User: Which surface does this antibody Fv cover on its target, an Smr domain-containing protein from Bacillota?

Target: MERSWQGIIVLDLHGKNAYQARIAVDAALRRADRGVYRLRVIHGHNRGTVLRDLLSTYAAHEKVLRVAQYNAGTTDLILREM

Starting design: VH: QVQLVQSGAEVKKPGASVKVSCKASGYTFTNYTMHWVRQAPGQGLEWMGRIDLLTGNIKYAPRLQDRVTMTRDTSTSTVYMELSSLRSEDTAVYYCARSPGAEAGGPDVWGQGTTVTVSS VL: DVVMTQSPLSLPVTLGQPASISCKSSQSLLSKYGTNYLNWFQQRPGQSPRRLIYKASILDSGVPDRFSGSGSGTDFTLKISRVEAEDVGVYYCMQTRHYPPTFGQGTRLEIK

Computed backbone of the complex, before any changes:
């Protein structure tokens, strides 16, 4: 798990399959305390959309307010609005 | 384009079994859970069970758990529901419906439905 | 099983007027993180159900903004601000917090 400053957790999923990605994202969401406003997930874009499409399903996660495409290879899971 | 296409209508005698298929396309099959829901003529919706297509984990409705079997074939992006020991009250339209793995969301895309008629 | 009770069961509405459908749950659908496990579906005559709303208030993509959902815990409401002819059908609420998931009995919306 990668972290950044000021309430954003950065998570790099490069090299992970869908199963590994789901484990990593779920674990990051479990560890996100009230000070974490978003989970920024780096998943890439060159060889398909499997991980991007997986992250879109997180709109239904109980901790996630919404899912936002930050760019083609990065998706944000918004946990709180600032 | 996300699509769930179900097998055709079935007519069965009491005591028989029926197996309905649901083929998914236009999305990553294993990222979702598949539900089965039925609707008797003129009635509401009854949840039958779900299968997490990534893990294979299954939950059945308690009322049906001794008669229903759900399976998947990831190579063909197809889910199957088999209902055994059919009775006239099993006459219904049977739907497959996908949902996100996270349980706060319900089924978002539904198949066209499969009519199963059980008559003596 | 969690009982989902809808009212009214039959709802005749004049075109262009608002409509409101109630759904009450026998147990709370609210998580400790503030999320309600309540969904709304529309079933037009002869068609499969279509999800309109999840998490009680979040509109699905492609659903007109005249639809809205509100409520929390055990009491939920679906509103249509201005009913159109295409809105005819049966509306169901569904809870997914408690096993097994359960549906309300449906509300039939008609144009009078």
């Amino acid at each position: 798990m990668e972290r950044s400053w000021q309430g954003i957790i950065v998570l790099d999923l490069h090299g992970k399959n869908a199963y590994q990605a789901r484990i990593a994202v779920d674990a990051a969401l479990r560890r996100a305390d009230r000070g974490v406003y978003r989970l920024r997930v780096i998943h890439g874009h060159n060889r398909g959309t499997v991980l991007r499409d997986l992250l879109s399903t997180y709109a239904a996660h109980e901790k996630v307010l919404r899912v936002a495409q930050y760019n083609a290879g990065t998706t944000d899971l918004i946990l709180r609005e600032m | 384009q996300v699509q769930l296409v179900q097998s055709g209508a079935e007519v069965k005698k009491p005591g028989a079994s029926v197996k309905v298929s649901c083929k998914a396309s236009g999305y990553t099959f294993t990222n979702y859970t598949m539900h089965w829901v039925r609707q008797a003529p003129g009635q509401g919706l009854e949840w039958m069970g779900r299968i997490d297509l990534l893990t294979g984990n299954i939950k059945y409705a308690p009322r049906l758990q001794d008669r229903v079997t759900m399976t998947r074939d990831t190579s063909t992006s197809t889910v199957y529901m088999e209902l055994s020991s059919l009775r006239s009250e099993d006459t219904a339209v049977y739907y497959c419906a996908r949902s996100p793995g996270a349980e706060a969301g319900g089924p978002d895309v539904w198949g066209q439905g499969t009519t199963v008629t059980v008559s003596s | 099983d969690v009982v989902m009770t809808q009212s009214p069961l039959s709802l005749p509405v004049t075109l262009g007027q608002p409509a409101s459908i109630s759904c009450k749950s026998s147990q709370s659908l609210l998580s400790k993180y503030g999320t309600n496990y309540l969904n709304w579906f529309q079933q037009r005559p002869g068609q499969s159900p279509r999800r309109l709303i999840y998490k009680a208030s979040i509109l699905d993509s492609g659903v007109p903004d005249r639809f809205s959902g509100s409520g929390s815990g055990t009491d939920f409401t679906l509103k249509i601000s201005r009913v159109e002819a295409e809105d005819v059908g049966v509306y169901y609420c569904m809870q997914t917090r408690h096993y097994p998931p359960t549906f309300g009995q449906g509300t039939r919306l008609e144009i009078k």

Expert: It covers two helical stretches and an adjoining loop. All structures and binding outcomes here are computed predictions, not assay measurements. Numbering runs sequentially along each chain, not by an antibody scheme.

User: True or false: heavy-chain L54V boosts affinity.

Expert: False; predicted affinity falls. In CDR-H2, leucine rests against target Tyr19 and Arg22. Valine keeps only Arg22, so it is probably too short.

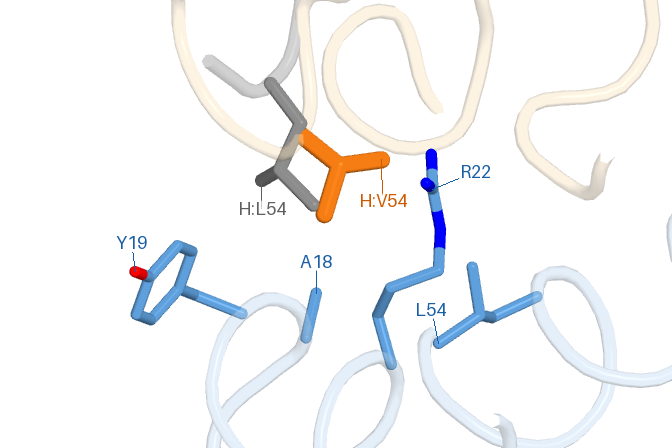
Heavy-chain L54V near target Tyr19 and Arg22, with the old side chain gray, the new orange and target residues blue. Here and below, any dashes link polar atoms that lie close in one sampled model; the description keeps to bonds found in a majority of the models.

User: Would heavy-chain Y32D with light-chain Y37E tighten or loosen the grip?

Expert: Loosen it greatly, the predictions say. Heavy-chain Tyr32 normally touches target Thr57, and light-chain Tyr37 hydrogen-bonds to target Glu62. The variant cannot be placed reliably, so repulsion from Glu62 is only a guess.

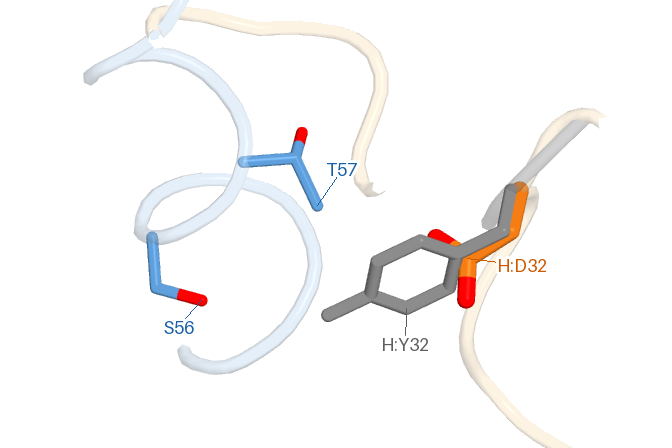
Heavy-chain Y32D, overlaid on the earlier pose, near target Ser56 and Thr57.

User: Rate heavy-chain P100M: helps, hurts, or neutral?

Expert: It helps predicted binding and becomes the current lead. In CDR-H3, methionine keeps proline's contacts with target Thr57 and Ala60 and adds Ala59. Heavy-chain Ala104 gains a backbone hydrogen bond to Ala60, perhaps because removing proline frees the loop.

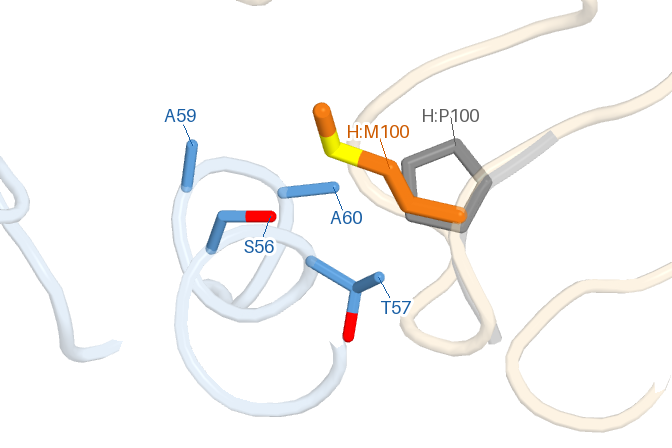
Heavy-chain P100M near target Thr57, Ala59 and Ala60.

User: Does heavy-chain Y32N/A104Y with light-chain K55L make the binder less effective?

Expert: Yes, far less in the predictions. Heavy-chain Tyr32 and Ala104 normally hydrogen-bond to target Asp53 and Ala60, respectively. Light-chain Lys55 bonds to the target backbone at Ala59, His61 and Val64, which leucine's side chain cannot do. No trustworthy pose emerges, and blame cannot be apportioned.

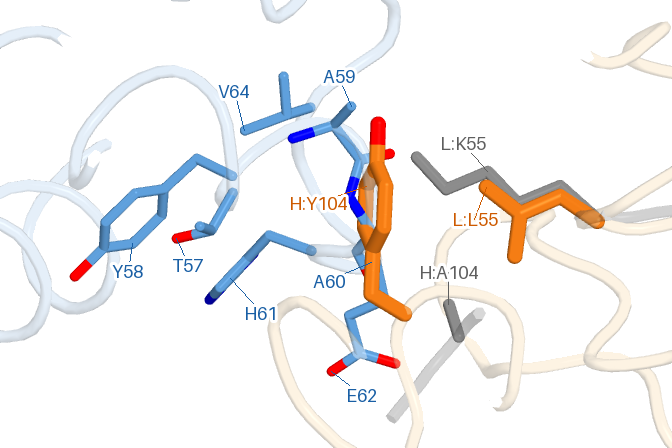
Light-chain K55L and heavy-chain A104Y, overlaid on the earlier pose, near target Ala59, Ala60 and His61.

User: True or false: heavy-chain N31F with light-chain T35S raises affinity.

Expert: False; computed affinity drops sharply. Heavy-chain Phe31 trades hydrogen bonds to target Val50 and Asp53 for packing against Ala18 and Asp53. Light-chain Ser35 loses threonine's hold on target Glu62, and new bonds to Glu62 elsewhere apparently cannot compensate.

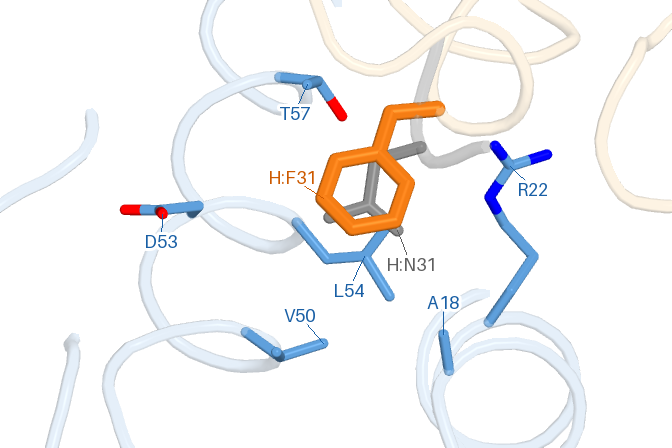
Heavy-chain N31F near target Ala18, Val50 and Asp53.

User: Would light-chain T35N tighten or loosen the grip?

Expert: Loosen it considerably, as modelled. This CDR-L1 asparagine keeps the bond to target Glu62's backbone but loses threonine's packing, while light-chain Ser31 loses its Glu62 bond. Threonine's branched shape may fit better than asparagine or serine.

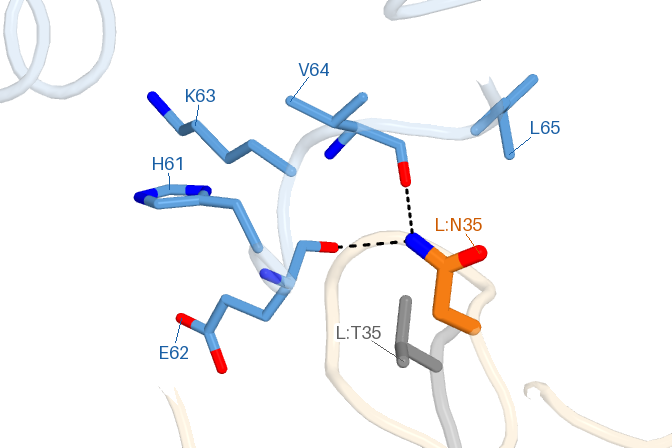
Light-chain T35N near target Glu62.

User: How does heavy-chain T28F/A104G/G105A rate?

Expert: It helps predicted binding, and all three mutations join the current lead. In CDR-H1, Phe28 spans target Thr49, Val50 and Asp53, where threonine reaches only Val50. In CDR-H3, Gly104 loses the backbone bond to target Ala60, while Ala105 settles against that residue. This round cannot separate their contributions.

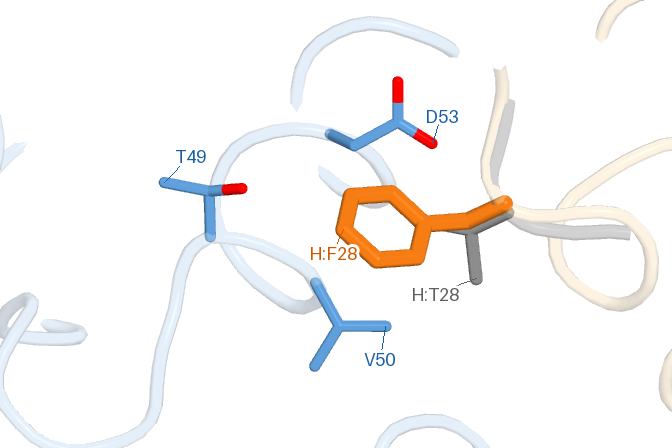
Heavy-chain T28F near target Thr49, Val50 and Asp53.

User: Does heavy-chain D52L weaken binding?

Expert: Yes, the predicted loss is large. This CDR-H2 aspartate forms a salt bridge with target Arg22, whereas leucine finds no lasting contact. The charge pairing probably matters.

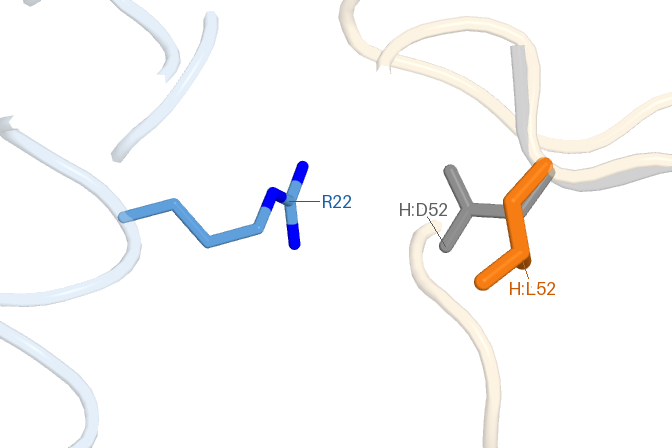
Heavy-chain D52L near target Arg22.

User: True or false: heavy-chain N31F alone boosts affinity.

Expert: False; modelled affinity falls steeply. Phenylalanine touches target Ala18, Val50, Asp53 and Leu54 but forfeits asparagine's hydrogen bonds, and neighboring heavy-chain Tyr32 loses Asp53. Extra packing seems a poor substitute for those bonds.

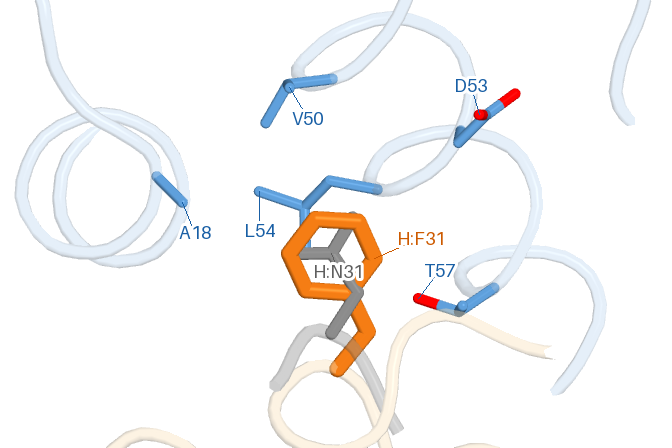
Heavy-chain N31F near target Val50, Asp53 and Leu54.

User: Would heavy-chain N31Y/Y32V tighten or loosen the grip?

Expert: The expected grip is much looser. Both side chains that hydrogen-bond to target Asp53 are replaced, a plausible cause, though the new pose is too uncertain to interpret.

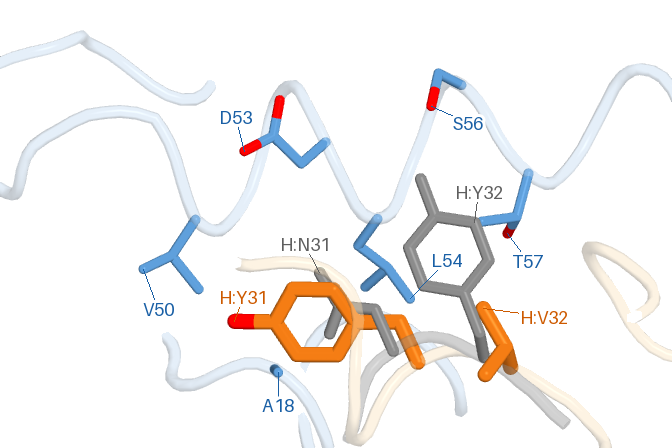
Heavy-chain N31Y/Y32V near target Val50, Asp53 and Thr57.

User: Rate heavy-chain F28T/N57D/M100P.

Expert: It hurts predicted binding badly. Heavy-chain Thr28 only grazes the patch phenylalanine covers, and although Pro100 touches target Ala60, heavy-chain Asn31 and Tyr32 lose their bonds to target Asp53. Heavy-chain position 57 makes no stable contact either way.

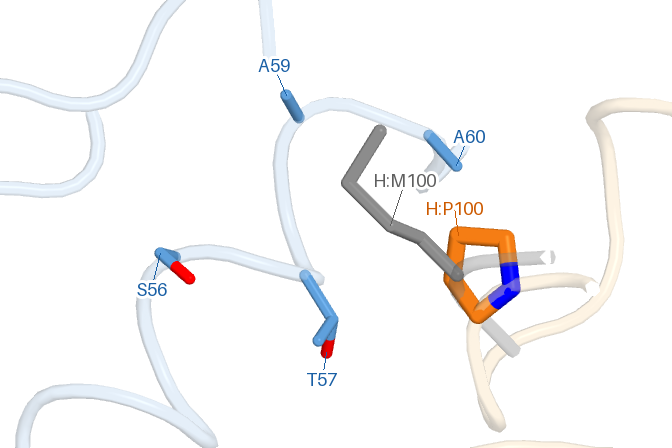
Heavy-chain M100P near target Thr57 and Ala60.

User: Does heavy-chain F28T alone make the binder less effective?

Expert: Yes, much less, as computed. Threonine keeps target Val50 but gives up Thr49 and Asp53. This isolates heavy-chain Phe28 as valuable, probably because its broad ring covers more of the helix.

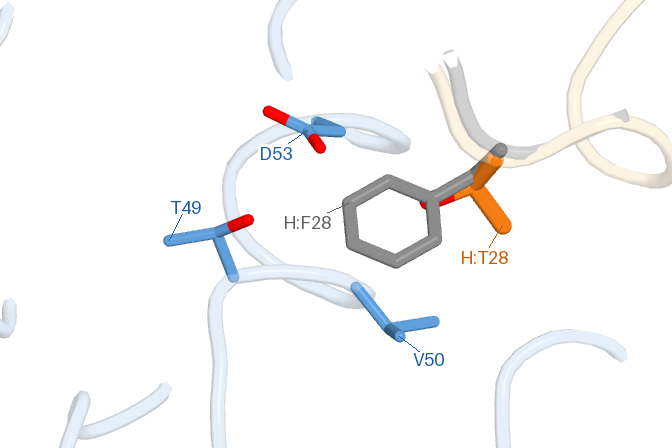
Heavy-chain F28T near target Thr49, Val50 and Asp53.

User: True or false: heavy-chain F28T/M100P improves affinity.

Expert: False; predicted affinity is far lower. The ring's packing disappears, and heavy-chain Asn31 and Tyr32 again lose their bonds to target Asp53. Those bonds survive F28T alone, suggesting that proline shifts how CDR-H1 sits.

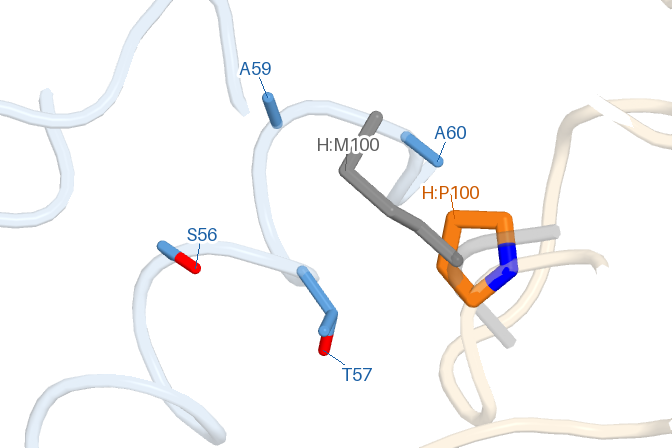
Heavy-chain M100P near target Ser56, Thr57 and Ala60.

User: Would heavy-chain E103Y with light-chain Y37N tighten or loosen the grip?

Expert: Tighten it, by prediction, and both enter the current lead. Heavy-chain Glu103 has no consistent partner, but tyrosine hydrogen-bonds to target Asp26 and Tyr58 and lies against Tyr58, Ala60 and His61. Light-chain Asn37 largely withdraws from target Glu62, which gains a salt bridge with light-chain Arg97. Either mutation could drive the gain.

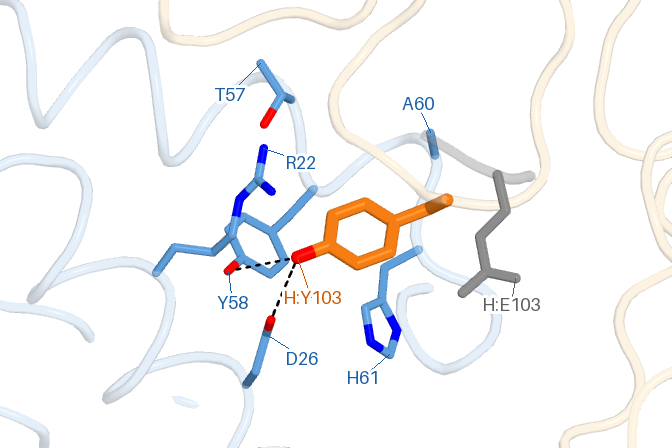
Heavy-chain E103Y near target Asp26, Tyr58 and His61.

User: Does heavy-chain L54E help, hurt, or do neither?

Expert: It hurts modelled binding severely. Glutamate gains a salt bridge to target Arg22 and keeps Tyr19, but loses leucine's packing against Ala18 and Arg22. Together with valine's result, this suggests a need for both reach and hydrophobicity.

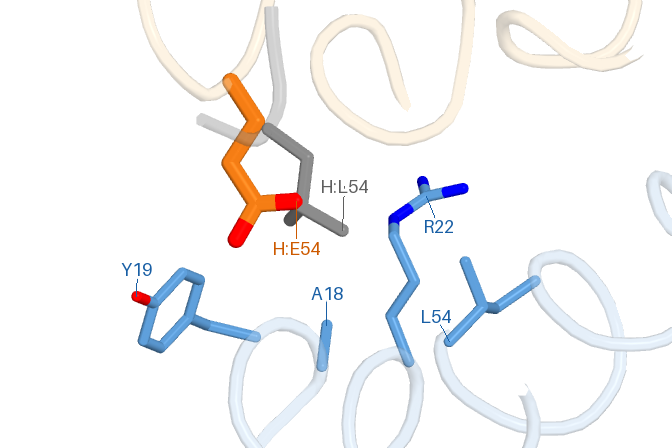
Heavy-chain L54E near target Ala18, Tyr19 and Arg22.

User: Does heavy-chain N31Q with light-chain N37R weaken binding?

Expert: Yes, greatly, in the predictions. The longer heavy-chain Gln31 bonds to the target backbone at Val50 and Leu54 but loses Asp53. Light-chain Arg37 adds a salt bridge to target Glu62. The lost Asp53 bond may matter more, but neither mutation is isolated.

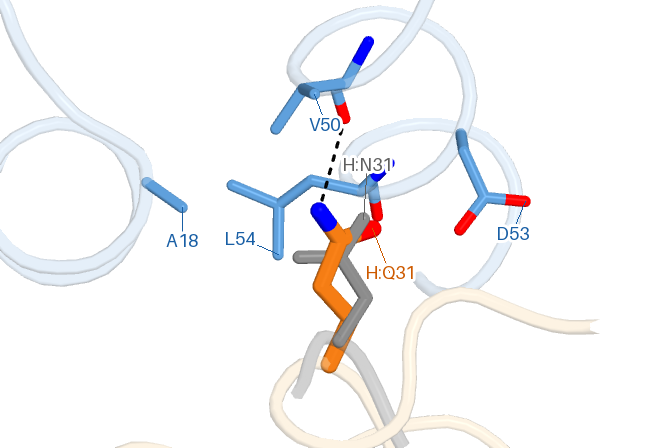
Heavy-chain N31Q near target Val50, Asp53 and Leu54.

User: True or false: light-chain I58Q boosts affinity.

Expert: False; expected affinity stays about level, so the current lead stands. This CDR-L2 isoleucine merely brushes target Leu65, and glutamine makes no lasting contact, so little seems at stake.

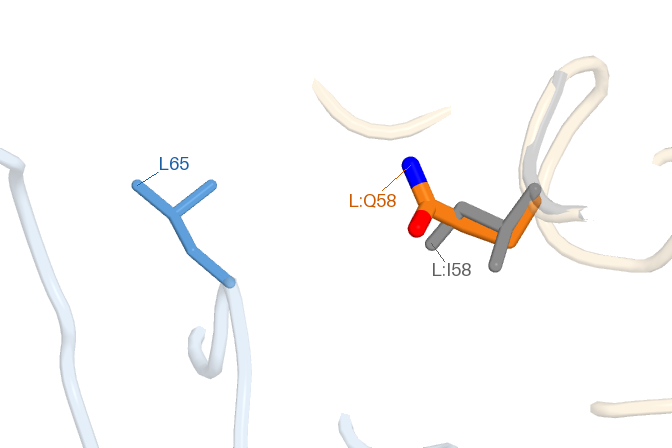
Light-chain I58Q near target Leu65.

User: Would heavy-chain T55L/Y103D with light-chain R97P tighten or loosen the grip?

Expert: Likely neither; predicted binding is similar, and the current lead stays. Heavy-chain Tyr103's contacts and light-chain Arg97's salt bridge vanish, while heavy-chain Leu55 keeps target Tyr19 and adds Arg22. That packing might compensate, but the contacts do not readily explain the tie.

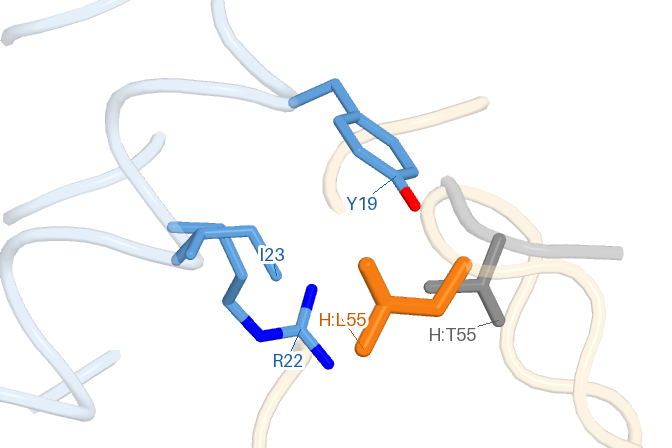
Heavy-chain T55L near target Tyr19 and Arg22.

User: Which design is best overall?

Expert: The one carrying heavy-chain T28F/P100M/E103Y/A104G/G105A and light-chain Y37N. It is predicted to bind far better than the start, with a confidently modelled interface.

Final design: VH: QVQLVQSGAEVKKPGASVKVSCKASGYFFTNYTMHWVRQAPGQGLEWMGRIDLLTGNIKYAPRLQDRVTMTRDTSTSTVYMELSSLRSEDTAVYYCARSMGAYGAGPDVWGQGTTVTVSS VL: DVVMTQSPLSLPVTLGQPASISCKSSQSLLSKYGTNNLNWFQQRPGQSPRRLIYKASILDSGVPDRFSGSGSGTDFTLKISRVEAEDVGVYYCMQTRHYPPTFGQGTRLEIK

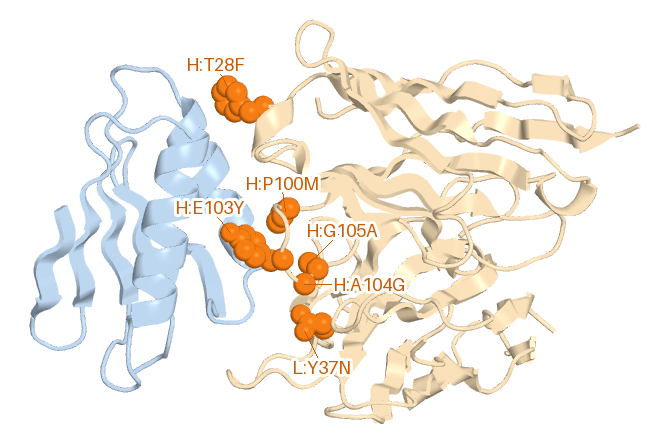
The final complex, with the target pale blue, the binder pale orange and mutated side chains as orange spheres.

User: What does this target want from a binder?

Expert: Along the target helix bearing Val50, Asp53 and Thr57, the predictions favor an aromatic ring at heavy-chain 28, hydrogen bonds from heavy-chain Asn31 and Tyr32, and methionine over proline at heavy-chain 100. Around target Tyr19 and Arg22, they favor acidic Asp52 and hydrophobic Leu54 on the heavy chain.

The target's Glu62 loop is held by light-chain Thr35 and Lys55, both bonding to its backbone. Heavy-chain Tyr103 with light-chain Asn37 is favored as a pair, though Tyr103 and the light-chain Arg97 salt bridge may be replaceable.

The predictions argue against enlarging heavy-chain Asn31, removing heavy-chain Asp52's charge, shortening or charging heavy-chain Leu54, or swapping light-chain Thr35 for asparagine. Replacing heavy-chain Tyr32 also looks risky, although that evidence comes only from combined mutations.